The target was a HEPN domain-containing protein.

Target sequence: MTRDKDCSEEPKCEFPKRVYTHDEVHKARELIEGGYRHKLRVFGSREFTKKILEALSLLKESGYYDFLRTYIREIREINGLSQLRECDSAIWANIYAVQNAVDAACFFVQKAWQMKNYIEGKMYYGHEGETFAAKKVMEFLKDLEEKSSSIKIKEECRERIRLRKENVFL

Starting minibinder sequence: MKKYFEIDDSEDDEDAPERLKSVMKAIKQAKEGDEIVIEVDNEDQIDPILAIMDALDKNDPDDENANIEIFFSKNGYYFDLKFRN

The predicted pose of the binder on its target:
Amino acid sequence: MTRDKDCSEEPKCEFPKRVYTHDEVHKARELIEGGYRHKLRVFGSREFTKKILEALSLLKESGYYDFLRTYIREIREINGLSQLRECDSAIWANIYAVQNAVDAACFFVQKAWQMKNYIEGKMYYGHEGETFAAKKVMEFLKDLEEKSSSIKIKEECRERIRLRKENVFL
Amino acid sequence: MKKYFEIDDSEDDEDAPERLKSVMKAIKQAKEGDEIVIEVDNEDQIDPILAIMDALDKNDPDDENANIEIFFSKNGYYFDLKFRN
């Protein structure tokens, strides 16, 4: 795949290869404000890929799929600590982080919000950034619970909502 | 060698099983250096995903010889399968 034609789809423009320097971040922000969406790439073992597909289905069902594709270019399997790679607009995830589809979807929503805050120059890490992202994941869980047609998914959402509320007072 | 398959809206298409069989056959017969691209024009269709993964499980049970990339676009997705030994 050549660099000159592998710009993400419509509109036809080149998203920065790295989102690191002030100019690169500014360019990324402009493209996103103009409606840019990544051609999301999923890369990993066959097992990882199957798990990602399940999580993406939940994001589609809940209305978060386009949000993910706006900020995340790639979801890649790694042997190590699952993390956001802001400079690459990429989520690196180990196989354990994606075993449960609801948990994986929550992780992707969390990282997409952190990427959004990174691009907008807002706090995206540390206590403040993590608190903000956790609030957004709670909103996602409520949206998924409401919109899912699966009793099992609704129950999994309710359990995660309950657990997160119990931990908020700490 | 690079082969290309397109799977269109199977909700109303009774030939979808035959197209999926063709995809599965191509994956089964894939050799070192081959590339197979499978484009699915309806992102809600799950049967192509299952068929592709099943064929890969049979062709490459240890997940050592086929590199999978999946790209999600506005109205669908595609698999880029690259076979190496």

All structures and effects on binding described here were computed predictions rather than measurements.

In the first candidate, D60E, the binder's predicted hold on the target was far weaker than in the starting design. Binder Asp60, in a loop, had made a salt bridge and a backbone hydrogen bond with target Arg46. Glutamate preserved the charge but yielded no reliable pose, suggesting that side-chain length mattered.

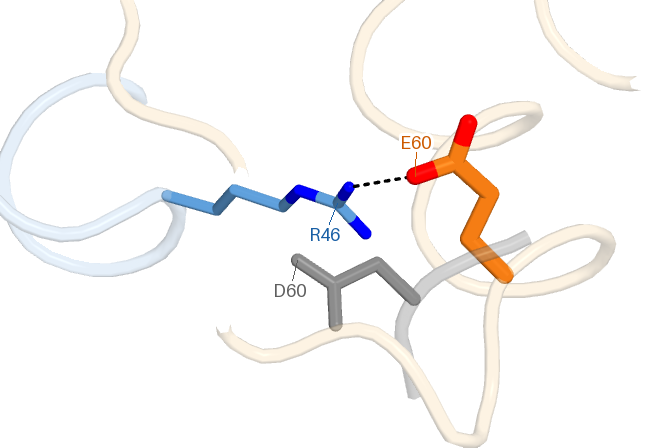
D60E beside target Arg46, with the old side chain gray, the new one orange and the target blue. Each close-up shows one of several predicted models, with close polar atoms joined by dashes; the description keeps to bonds found in a majority of the models.

D63Q, in the same binder loop, was expected to lower affinity sharply. Asp63 had rested against target Arg46, pairing with its charge and hydrogen-bonding to its backbone. With the longer, neutral glutamine, the binder could not be placed confidently, and the starting design remained the current lead.

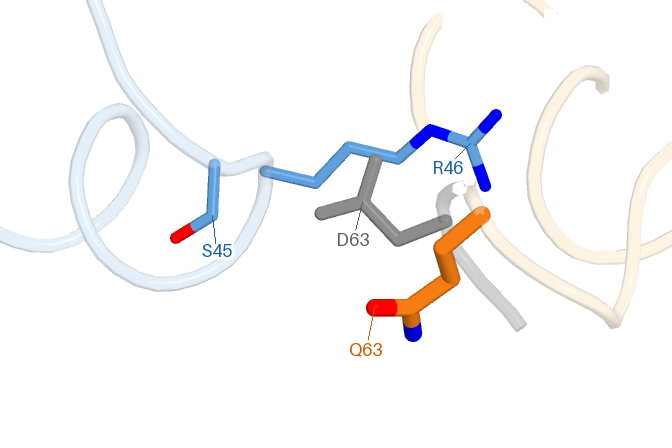
D63Q beside target Ser45 and Arg46.

With K74D, the binder was predicted to be a far tighter partner. Its loop residue Lys74 had only grazed target Arg69, whereas aspartate formed a salt bridge with it. Replacing a like charge with an opposite one probably explained the gain, and this candidate became the current lead.

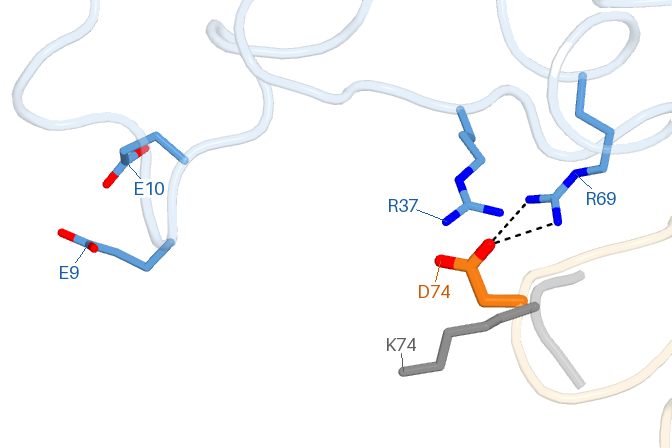
K74D among target Glu9, Glu10, Arg37 and Arg69.

D63L, F72L and S73D, placed together in the current lead, seemed highly unfavorable to predicted binding and were dropped. Besides removing binder Asp63, they altered two strand residues: Phe72, which had nestled against target Leu40, Val42, Leu53 and Leu56, and Ser73, whose backbone had hydrogen-bonded to target Arg69. No dependable complex emerged, and no single edit could be blamed.

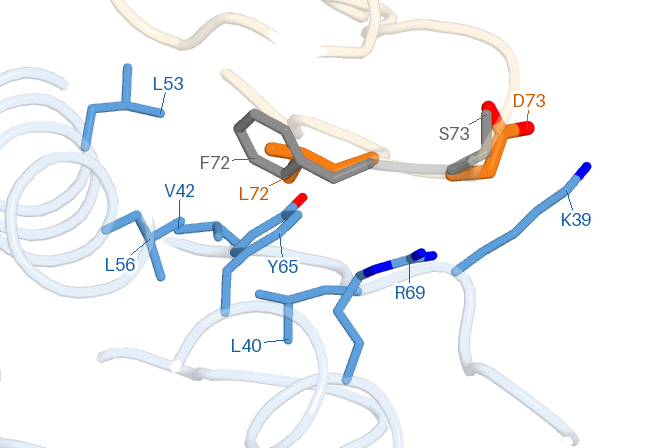
F72L and S73D with target Lys39, Leu40, Val42, Leu53, Leu56, Tyr65 and Arg69.

When F71I was modeled, it appeared to leave binding essentially unaffected, and it was not kept. On the binder strand, isoleucine lay against target Lys39 and Arg41 as phenylalanine had, so the ring seemed dispensable. Elsewhere, binder Pro61 gained a backbone hydrogen bond to target Arg46, while binder Asp60 lost its salt bridge.

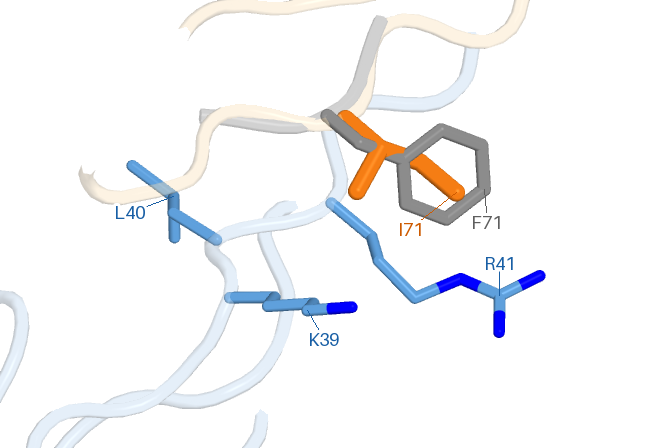
F71I beside target Lys39, Leu40 and Arg41.

The E69L candidate was predicted to bind far less well than the current lead and was set aside. Glu69, on the binder strand, had formed a salt bridge with target Arg41 and leaned on target Phe43. Leucine touched both but could not pair with the charge, a plausible cost in this background. Binder Ile49 also lost contact with target Leu53.

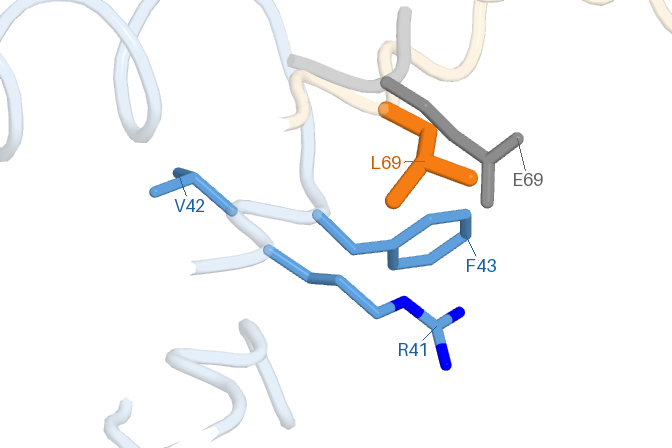
E69L beside target Arg41, Val42 and Phe43.

In the E69F candidate, the binder's computed hold was also far weaker, and the current lead stood. Phenylalanine lay against target Arg41 and Phe43, but its ring apparently did not compensate for the lost salt bridge. Binder Met53 also parted from target Arg46.

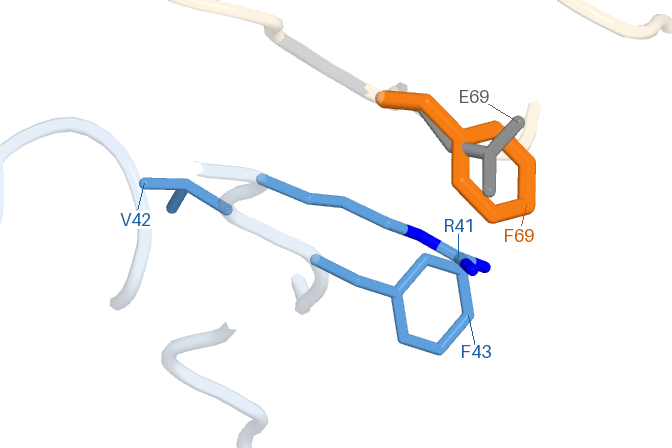
E69F beside target Arg41, Val42 and Phe43.

D57E, F71I and S73D together were expected to raise affinity, and all were carried forward. On a binder helix, Asp57 had formed salt bridges with target Arg46 and Lys50, whereas Glu57 simply rested against Arg46. Binder Ile71 kept contact with target Arg41, and binder Asp73 met target Lys39 but lost serine's backbone hydrogen bond to target Arg69.

Among other shifts, binder Ile68 gained a backbone hydrogen bond with target Gly44, extending the pairing between the two proteins' strands. This may have outweighed the lost salt bridges, but no edit could be credited individually, and F71I alone had made little difference.

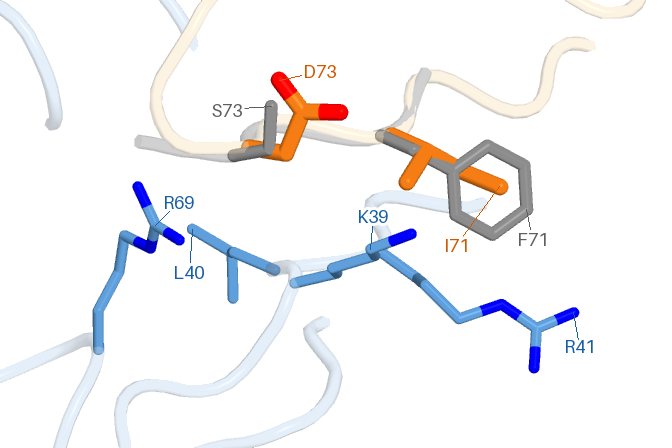
F71I and S73D beside target Lys39, Leu40, Arg41 and Arg69.

With D73E, the binder was predicted to be about as tight a partner as the current lead, which kept Asp73. Glutamate retained aspartate's contact with target Lys39, added a salt bridge to it and restored the backbone hydrogen bond to target Arg69. These contacts did not explain the lack of gain.

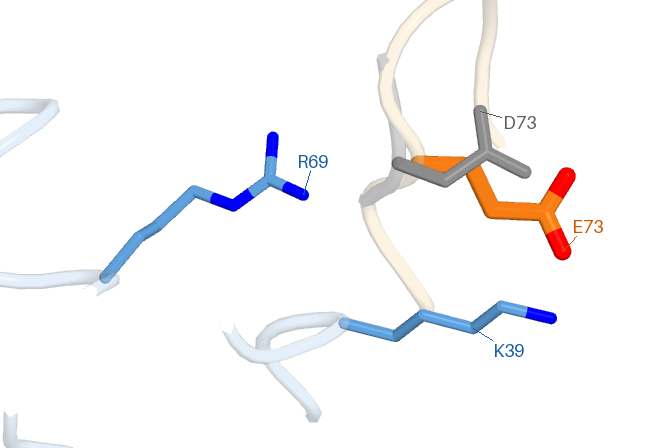
D73E beside target Lys39 and Arg69.

F72Y, placed in the current lead, seemed strongly unfavorable to modeled binding and was discarded. Tyrosine preserved the backbone pairing with target Leu40 and the packing against target Leu40, Val42, Leu53 and Leu56, and also reached target Tyr65. No contact was lost, so the likely cost was placing a polar hydroxyl in a hydrophobic patch.

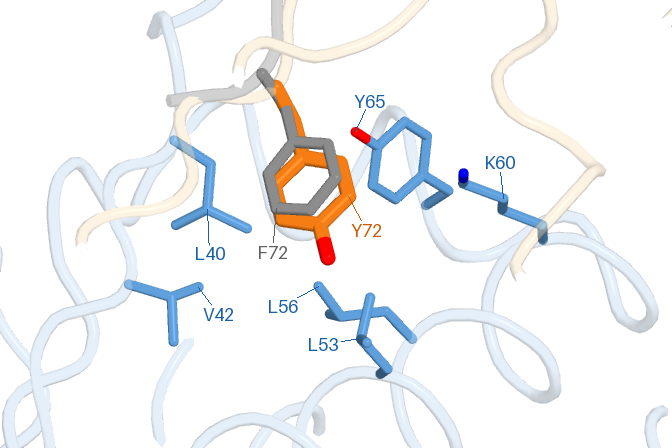
F72Y among target Leu40, Val42, Leu53, Leu56, Lys60 and Tyr65.

Modeling E69M suggested that binding was largely unaffected, and the edit was not adopted. Methionine gave up the salt bridge with target Arg41 but stayed against target Phe43, which binder Asn67 now touched too. The charge pair thus appeared dispensable in this background.

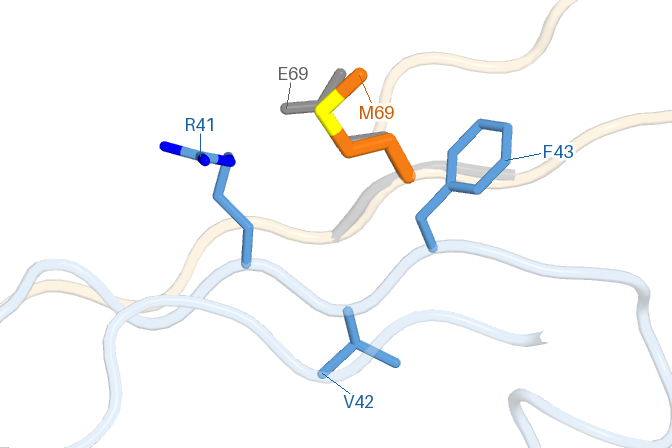
E69M beside target Arg41, Val42 and Phe43.

E69L, now made alongside D57E, F71I and S73D, gave a candidate predicted to bind better, and it became the current lead. Leucine again traded the salt bridge for packing against target Arg41 and Phe43. This time, binder Asn67 gained contact with target Phe43, and binder Ile68 with target Thr49. Since the same edit had fared far worse earlier, the intervening edits may have seated the strand in a way that suited leucine.

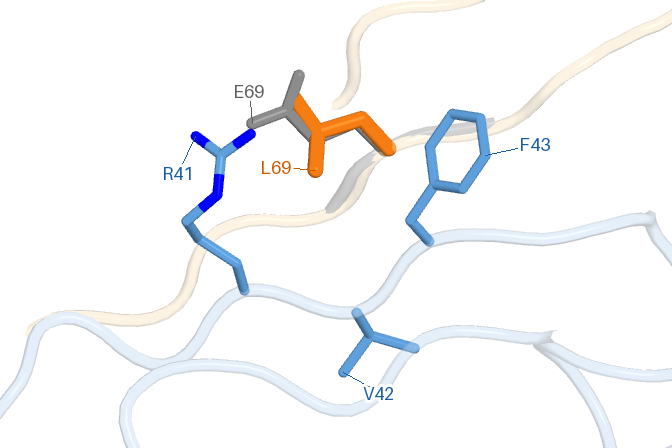
E69L with target Arg41, Val42 and Phe43.

In a candidate adding D73E to this lead, the predicted hold was about unchanged, so Asp73 stayed. Glutamate still touched target Lys39, without a salt bridge, and regained the backbone hydrogen bond to target Arg69. Possibly offsetting this, binder Met53 and Ile70 lost contact with target Lys50 and Thr49, respectively.

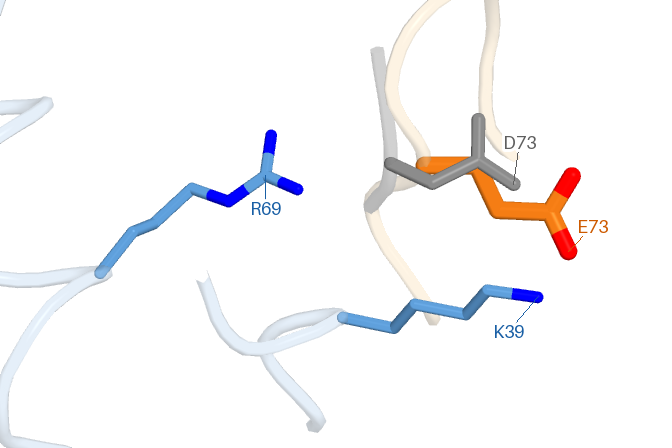
D73E with target Lys39 and Arg69.

N67T, on the binder strand, was expected to leave affinity roughly intact and was not retained. Threonine lay against target Phe43 as asparagine had, suggesting that either small polar residue served, although binder Ile70 lost contact with target Thr49.

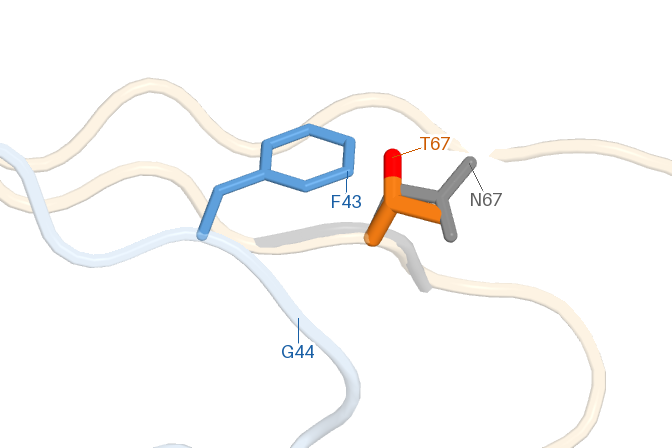
N67T beside target Phe43 and Gly44.

With D63L alone added to the current lead, the binder was predicted to be a far looser partner. Its Asp63 had sat against target Ser45 and Arg46 and hydrogen-bonded to the backbone of target Arg46 and Glu47, despite the latter's like charge. Leucine, whose side chain cannot form such bonds, only brushed Arg46, and binder Asp60 and Pro61 lost their backbone hydrogen bonds to that residue. New contacts elsewhere, including a salt bridge from binder Glu57 to target Lys50, did not compensate, suggesting that aspartate anchored the whole loop.

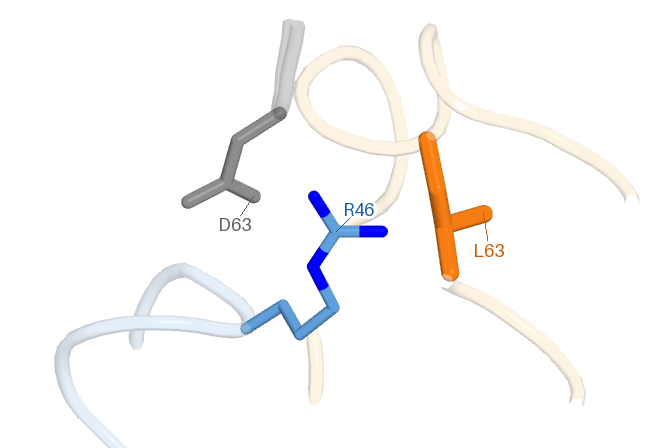
D63L beside target Arg46, with the old binder laid onto the new pose.

The best design overall carried D57E, E69L, F71I, S73D and K74D. Its interface was modeled confidently, and it was predicted to bind far better than the starting design.

Final sequence: MKKYFEIDDSEDDEDAPERLKSVMKAIKQAKEGDEIVIEVDNEDQIDPILAIMDALEKNDPDDENANILIIFDDNGYYFDLKFRN

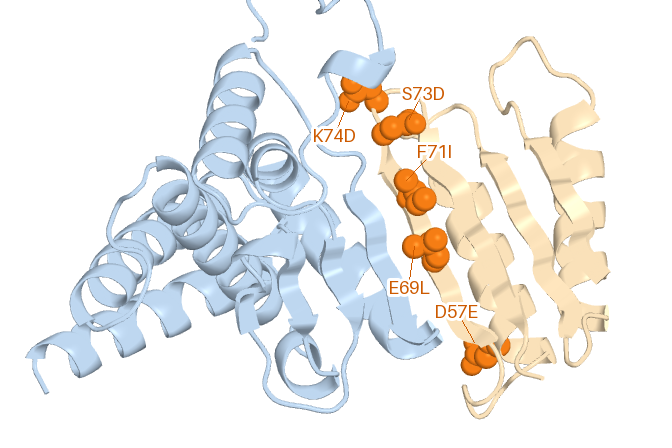
The final complex, with the target pale blue, the binder pale orange and side chains differing from the start as orange spheres.

Overall, the predictions favored a binder strand whose Ile68, Ile70 and Phe72 paired backbone to backbone with target Gly44, Val42 and Leu40. They favored phenylalanine at binder position 72 against the target's hydrophobic patch, aspartates at binder positions 60 and 63 around target Arg46, and aspartate at binder position 74 opposite target Arg69. Leucine at binder position 69, against target Arg41 and Phe43, was preferred only once D57E, F71I and S73D were present.

Other binder positions were more permissive: 67 accepted asparagine or threonine, 71 phenylalanine or isoleucine, and 73 either acidic residue. The predictions argued against lengthening binder Asp60, replacing Asp63 with glutamine or leucine, adding a hydroxyl to Phe72, or exchanging Glu69 for leucine or phenylalanine without the accompanying edits.